# Design review: an antibody Fv against a Clostridium C40 family peptidase

The binder covers a surface made mostly of loops on a C40 family peptidase from Clostridium. These loops present a tryptophan among polar and charged side chains, while a helix contributes a tyrosine and a strand contributes a histidine. All structures and binding outcomes here are computed, and none is measured in the lab.

Target sequence: MTSDNIIAYASGFLGTRYVWGGTSPDPGFDCSGFVQYVYEHFGVHIGRTTYDQIKDGTEVSLDKLKPGDLVFFGTKQDPHHVGMYIGFGAYIHAPHTGDFIKVSPLNRSDYLTARRVM

Starting design: VH: EVQLVQSGAEVKKPGESLKISCKGSGYNFEDYMIGWVRQMPGEGLEWLGIIDPYSSSAKYSPSFQGQVTISVDKSINTAYLHWSSLKASDTAMYFCARLSDLEDSDGGYYPVFDPWGQGTLVTVSS VL: EIQMTQSPSTLSASVGDRVTITCRASQSVYLRLAWYQQKPGKAPKLLIYKASSLYSGVPSRFSASGSGTEFTLTISGLQPDDFATYYCQQVLEAPLAFGQGTKVEIK

Here is the predicted structure of the unmutated complex.
Amino acid sequence: MTSDNIIAYASGFLGTRYVWGGTSPDPGFDCSGFVQYVYEHFGVHIGRTTYDQIKDGTEVSLDKLKPGDLVFFGTKQDPHHVGMYIGFGAYIHAPHTGDFIKVSPLNRSDYLTARRVM
Amino acid sequence: EVQLVQSGAEVKKPGESLKISCKGSGYNFEDYMIGWVRQMPGEGLEWLGIIDPYSSSAKYSPSFQGQVTISVDKSINTAYLHWSSLKASDTAMYFCARLSDLEDSDGGYYPVFDPWGQGTLVTVSS
Amino acid sequence: EIQMTQSPSTLSASVGDRVTITCRASQSVYLRLAWYQQKPGKAPKLLIYKASSLYSGVPSRFSASGSGTEFTLTISGLQPDDFATYYCQQVLEAPLAFGQGTKVEIK
């Protein structure tokens, strides 16, 4: 399992619906359901929610991010969003209701932490 | 303007069927879930369930599972609450509401119910 | 299932009063809590999202705080328009339970 294989698999879901509580490509994913589904394909088991996933794997500082690392947004009290770092200052995620899985620049003011699960 | 408009008040007898409606406008109907809420006379709000208009998949409160059916007709942007056989205890006000995602000033998104339909009063008496 | 409990059930107050309503969750809902105002015969209206953020157009006399399992809604300088019933709702996971409501009545 390489980071290139994980990123390639994740990228296959670009344009999939965001669905509140979603865990599969049909009918769609929420943020934590998306990254869970991707890693499950590679036999890596992470929690269902951001509140669980922020405890999985090992913490990674921003300057040591590698493709495949989970990136979290919010506060310690409310890690409200998660995505997957894909390199080049960008991450892939299921963003919110009314939107689709997309790549966004990793420049959010609510960046919280990262976790390496592979 | 995002709006939910519900069908008018109903007066029914026990054992009759009923389907009340909630029509969405001003947005892409399939993009947002619709919740249903009951309020019995003089009582609080009770969450009945929620439906994804795209997939037609519904989730129900365990207290209401099997008592009502939530459905959609996405060709006319309408959600429904359906009873096959009404009981007097079904007398209540029924609201629909859209599950929206509000962006906070820090860029996060937080689910809320907004807007709400105006309500449909259902009266079931023998 | 996450249960939401409000206190008090009924509250009598006068115009100008400061009132506080409490909402408790049976387990942590983090900041995934909303507050609604409802007047008789009308649909609920959103007041607060994210536990403490005022929805657009809501007067600044409304404020809210809390996280996890304990939340409060405060009205500072109660106005005639504020006599209504107030509900909290957890929006973390289905079933998306409401508190039982707090009716604010004129004294």

Binder residues carry H: for the heavy chain or L: for the light chain, and target residues have no prefix. Numbering is sequential along each chain and follows no antibody scheme.

In the starting model, CDR-H1 and CDR-H2 meet R17, and CDR-H3 reaches H80, H96 and T97. The light chain covers Y51 and D78, and side chains from both chains gather around W20. Each mutant is made from the running best, initially this design.

## H:L99→Q

H:L99, in CDR-H3, rests against W20. Replacing it with glutamine probably impairs binding severely, and the starting design stays.

The glutamine only grazes W20 and T97, and the binder shifts. H:Y109 finds the W20 backbone and Y51, and L:K50 pairs with D78, but H:D101 loses its hold on T97. A polar amide likely makes a poor substitute for leucine against the indole ring, a contact that may help set the whole pose.

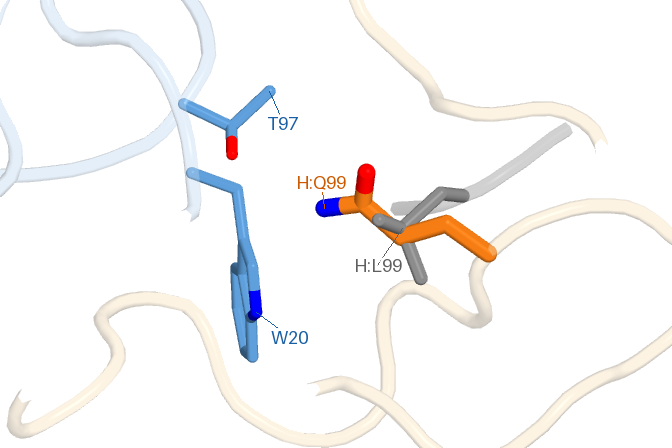
H:L99→Q near W20 and T97, with the old side chain gray, the new one orange and target residues blue. In every panel, a dashed line is a polar contact in that particular model; the description keeps to bonds found in a majority of the models.

## H:D52→A + H:Y54→L + L:Y30→V

In CDR-H2, H:D52 forms a salt bridge with R17 and H:Y54 lies against it. In CDR-L1, L:Y30 touches Y51. Judged against the running best, the mutant has greatly diminished predicted binding and is dropped.

The alanine contacts P27 in place of the salt bridge, the leucine stays on R17, and the valine meets Y51 and D78. H:D31 picks up a bridge to R17 and H:M33 reaches V19, while H:E30 loses its backbone hydrogen bond to R17. Disturbed bonding around the arginine is a plausible cause, though the three changes cannot be separated.

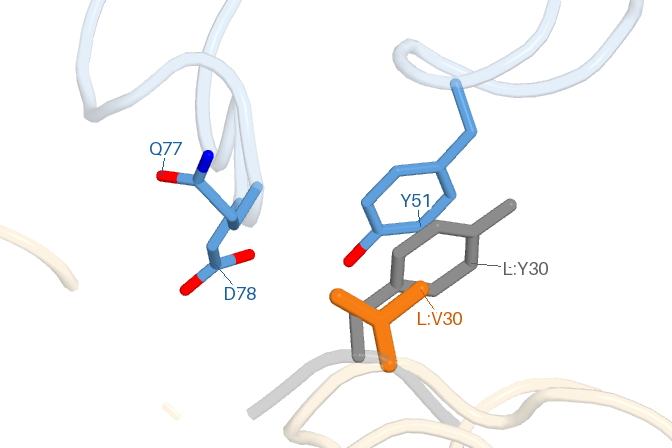
L:Y30→V with target residues Y51, Q77 and D78.

## H:M33→Q

H:M33, in CDR-H1, also lies against W20. With glutamine here, predicted binding is up, and the mutant becomes the running best.

The amide forms a hydrogen bond to the W20 backbone. Glutamine has about the reach of methionine, so it probably fits the same space while giving a polar main-chain group a partner.

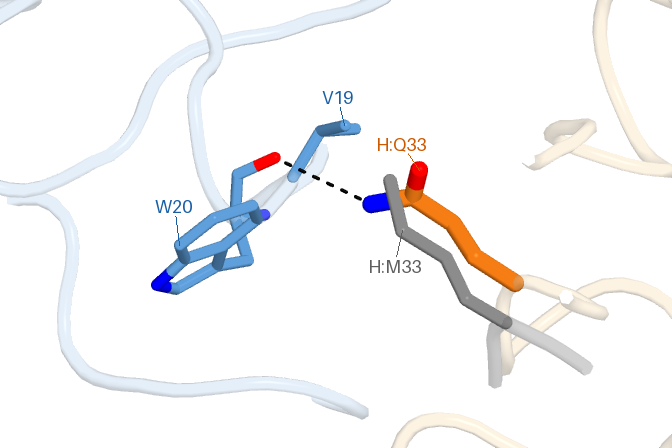
H:M33→Q beside target residues V19 and W20.

## H:Q33→E + L:R32→D + L:L92→F

H:Q33 holds the W20 backbone, L:R32 in CDR-L1 hydrogen-bonds to Y51, and L:L92 in CDR-L3 leans on that tyrosine. Together the changes probably impair binding by a wide margin, and none is kept.

The phenylalanine still meets Y51, but the glutamate scarcely reaches W20 and the aspartate has no stable partner. Glutamate lacks the hydrogen-bond donor of glutamine, and the light-chain change reverses a charge in the region of D78. Either could account for much of the loss.

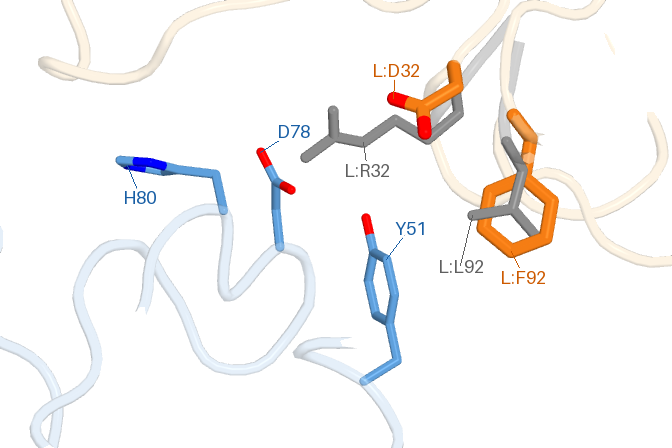
L:L92→F + L:R32→D with target residues Y51, D78 and H80.

## L:A94→Y

L:A94, in CDR-L3, has only marginal contact with W20. Against the running best, tyrosine confers essentially no change in predicted binding, so alanine stays.

The tyrosine lies against W20 and hydrogen-bonds to its backbone. H:S57 also gains contact with P27, and the H:D106 backbone bonds to H80. The contacts do not explain why these additions bring no benefit.

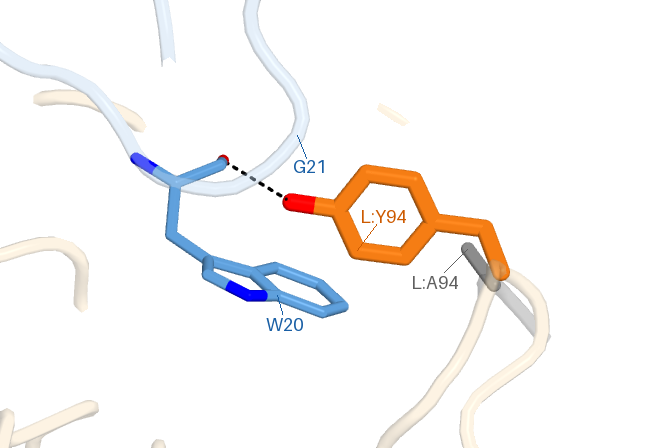
L:A94→Y near target residues W20 and G21.

## H:D31→W + H:Y32→L + L:Y30→F

In CDR-H1, H:D31 brushes R17 and T97 while H:Y32 sits against T97. L:Y30 contacts Y51. With all three replaced, modelled binding is down, and the running best stands.

The tryptophan hardly engages T97, the leucine and phenylalanine keep the old partners, and the backbone bond from H:E30 to R17 disappears. The bulky indole may disturb CDR-H1 for little return, although losing either tyrosine could also matter.

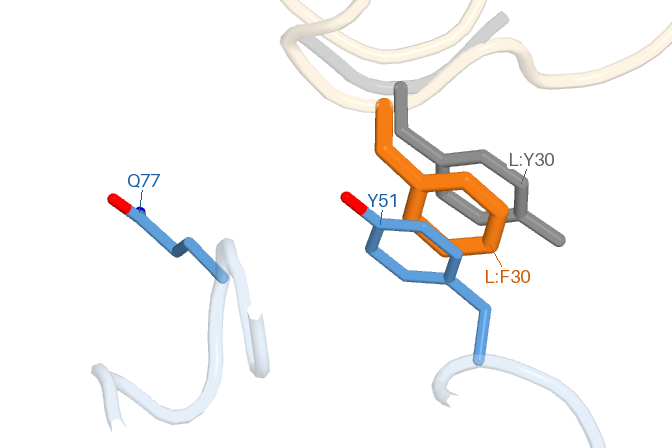
L:Y30→F with target residues Y51 and Q77.

## H:D101→W + H:G107→A + H:Y110→M

All three positions lie in CDR-H3. H:D101 hydrogen-bonds to the side chain and backbone of T97, H:G107 skims H80, R108 and D110, and H:Y110 hydrogen-bonds to D78. The combination probably impairs binding greatly and is set aside.

The model cannot place this mutant reliably, so its contacts are unknown. Tryptophan cannot accept hydrogen bonds as aspartate does, and methionine lacks the tyrosine hydroxyl, so the loop may lose its polar anchors.

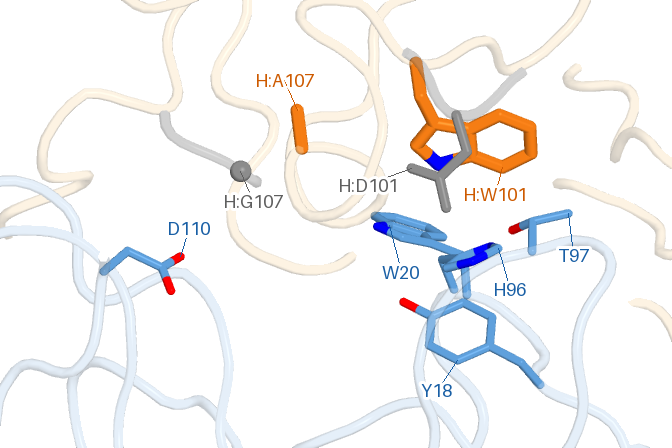
H:D101→W + H:G107→A with target residues Y18, W20, H96, T97 and D110.

## H:G108→A + H:P111→S + L:L92→I

In CDR-H3, H:G108 lightly touches H80 and H:P111 presses on W20. L:L92 lies against Y51. Judged against the running best, these changes confer much weaker computed binding and are not carried forward.

The alanine makes fuller contact with H80 and the isoleucine keeps Y51, but the serine largely lets go of W20. An unfavorable approach between H:D106 and D78 also disappears, without rescuing the mutant. Losing proline's nonpolar ring and backbone restraint is a plausible cause, but it is not tested alone.

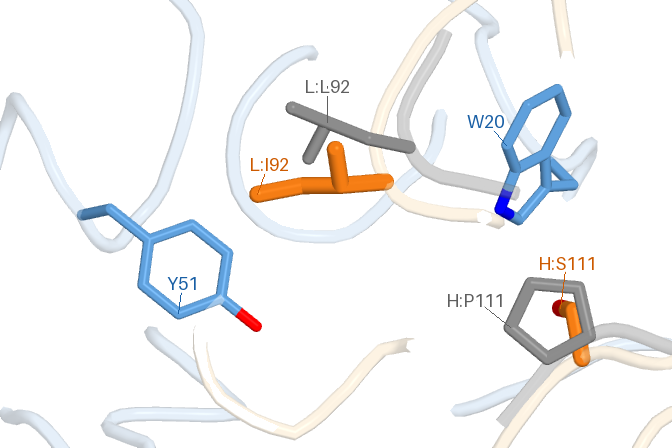
L:L92→I + H:P111→S with target residues W20 and Y51.

## L:Y30→S

L:Y30, which rests on Y51, is here changed by itself. With serine on the binder, predicted binding is down, and tyrosine is retained.

Serine still contacts Y51, but presumably offers much less surface than an aromatic ring. The earlier valine and phenylalanine came with other changes, so the roles of the ring and its hydroxyl remain unresolved.

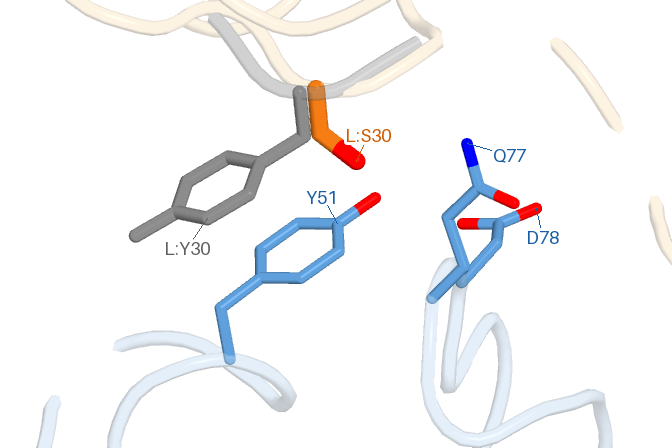
L:Y30→S beside target residues Y51, Q77 and D78.

## H:D31→E + H:Y110→L + L:Y30→K

H:D31 sits at the fringe of R17 and T97, H:Y110 bonds to D78, and L:Y30 meets Y51. This set probably weakens binding sharply, and the running best is unchanged.

The glutamate reaches G98, the lysine lies along Y51, and L:R32 gains a salt bridge to D78. The leucine side chain cannot hydrogen-bond and only grazes D78. Removing the two tyrosines likely costs more than the new contacts return.

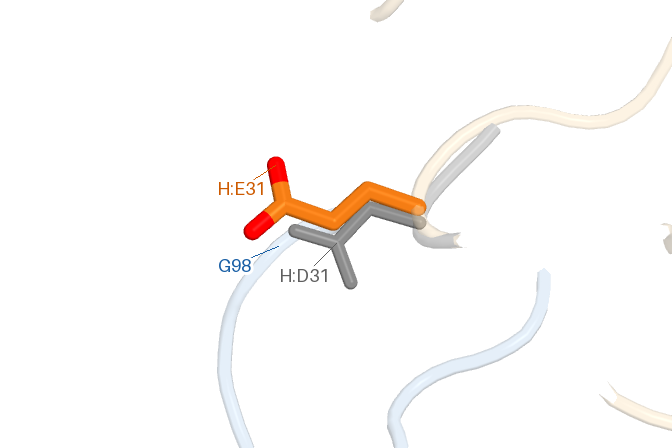
H:D31→E with target residue G98.

## H:D31→Q

This change alone replaces the aspartate that brushes R17 and T97 with a neutral amide. Compared with the running best, it confers about the same predicted binding and is not adopted.

The glutamine settles against G98, the H:G107 backbone bonds to R108, and H:Y110 contacts H80. Removing the charge and reaching G98 apparently do not suffice for a gain.

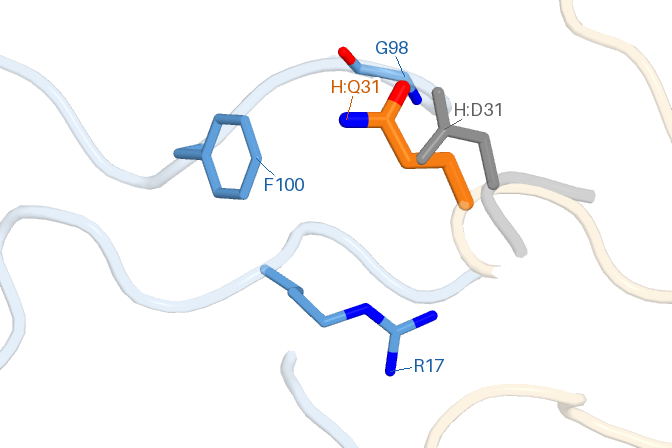
H:D31→Q with target residues R17, G98 and F100.

## H:D31→V

The same aspartate, loosely touching R17 and T97, now becomes valine. Computed binding is up, and this mutant, which also carries H:M33→Q, becomes the running best.

Valine only skims R17, T97 and G98, so direct contacts do not explain the gain. Since neutral glutamine brings no benefit, valine's compact, branched shape may matter, perhaps by steadying CDR-H1.

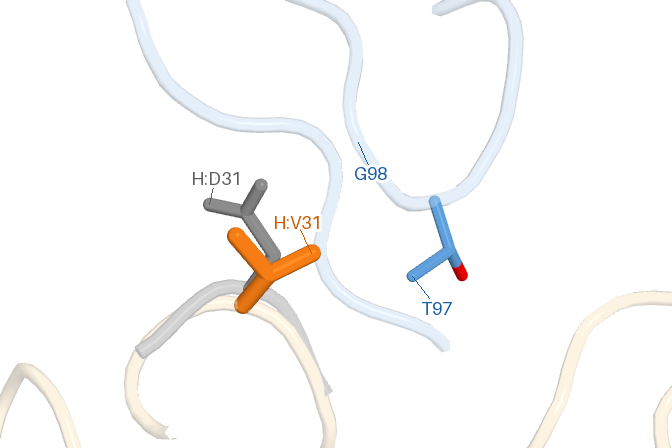
H:D31→V near target residues T97 and G98.

## H:D101→E

H:D101 sits against T97 and bonds to its side chain and backbone. Lengthening it to glutamate probably makes no real difference to binding, and aspartate stays.

Glutamate preserves those interactions and adds a hydrogen bond to Y18. The site seems to accept a carboxylate at either length, with the extra bond possibly offset by the cost of ordering a more flexible side chain.

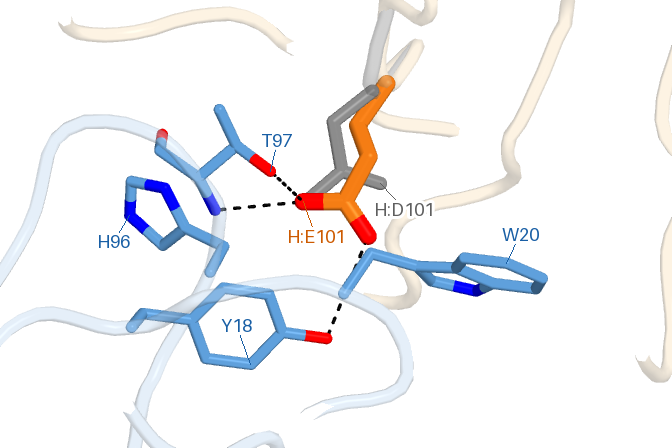
H:D101→E among target residues Y18, W20, H96 and T97.

## H:Y54→P + H:D106→G + L:V91→T

H:Y54 lies against R17, H:D106 in CDR-H3 sits close to the similarly charged D78, and L:V91 in CDR-L3 just reaches W20. Judged against the running best, the changes confer improved predicted binding, and all three are carried forward.

Proline keeps contact with R17, threonine remains at the edge of W20, and glycine lightly touches H80 and D110. Relief of repulsion from D78 is a reasonable inference, but no mutant isolates that change.

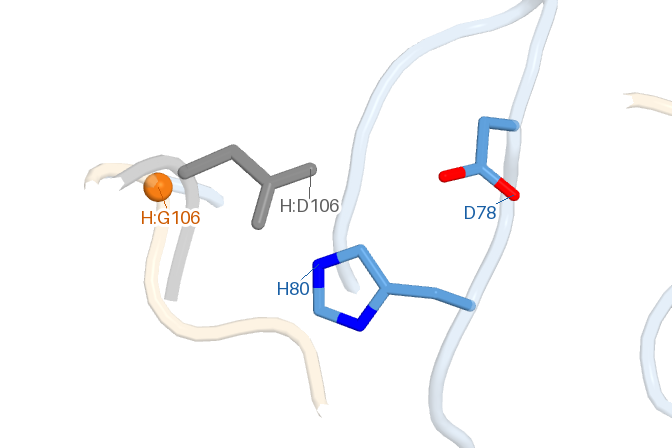
H:D106→G with target residues D78 and H80.

## H:Y32→K + H:G106→E + H:G107→A

H:Y32 rests on T97. Both glycines brush H80, with H:G106 also near D110 and H:G107 near R108. With these replacements, modelled binding is far down versus the running best, and the mutant is dropped.

Lysine retains little contact with T97, while glutamate and alanine remain peripheral. The lost aromatic contact, an acid returned near D110, and reduced backbone freedom in CDR-H3 could each contribute.

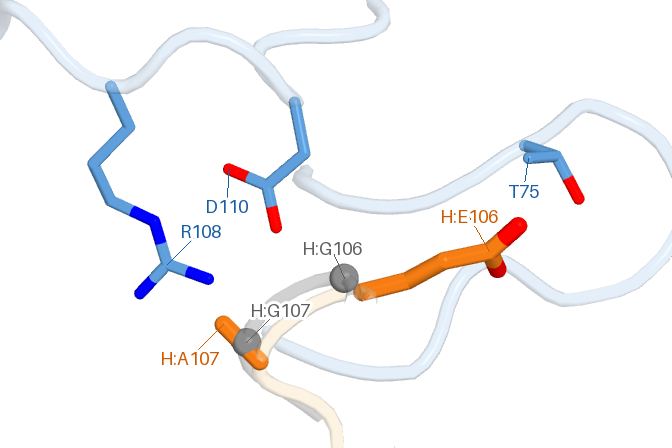
H:G107→A + H:G106→E with target residues T75, R108 and D110.

## Final design: H:D31→V + H:M33→Q + H:Y54→P + H:D106→G + L:V91→T

The best design overall carries these five changes. Its predicted binding is far better than that of the start, and its interface is modelled with confidence.

Final sequence: VH: EVQLVQSGAEVKKPGESLKISCKGSGYNFEVYQIGWVRQMPGEGLEWLGIIDPPSSSAKYSPSFQGQVTISVDKSINTAYLHWSSLKASDTAMYFCARLSDLEDSGGGYYPVFDPWGQGTLVTVSS VL: EIQMTQSPSTLSASVGDRVTITCRASQSVYLRLAWYQQKPGKAPKLLIYKASSLYSGVPSRFSASGSGTEFTLTISGLQPDDFATYYCQQTLEAPLAFGQGTKVEIK

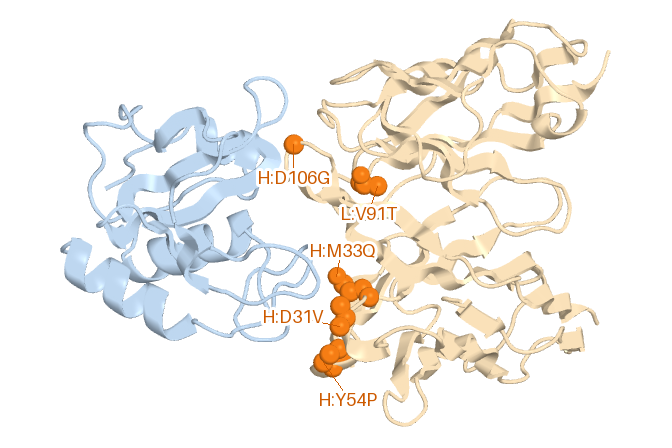
The whole final complex, with the target pale blue, the binder pale orange and side chains that differ from the start as orange spheres.

## What the predictions favor

Around W20, the predictions favor nonpolar contact from H:L99, H:P111 and L:L96, with H:Q33 bonding to the backbone. Single changes support leucine at H:99 and glutamine at H:33, so the preferred chemistry seems to depend on which part of the tryptophan a position faces.

At T97, they favor a carboxylate at H:101, either aspartate or glutamate, alongside H:Y32. Nearby, valine is preferred at H:31 despite its faint contact. At Y51, tyrosine outperforms serine at L:30, with L:R32 supplying a hydrogen bond and L:L92 a nonpolar surface.

Evidence from combined changes, which is less certain, favors keeping the H:D52 salt bridge to R17 and the H:Y110 hydrogen bond to D78, with glycines from H:106 to H:108. It also argues against acids at H:33, H:106 and L:32. Extra contacts alone, as with L:A94→Y, need not improve predicted binding, and they are a poor reason to give up an existing anchor.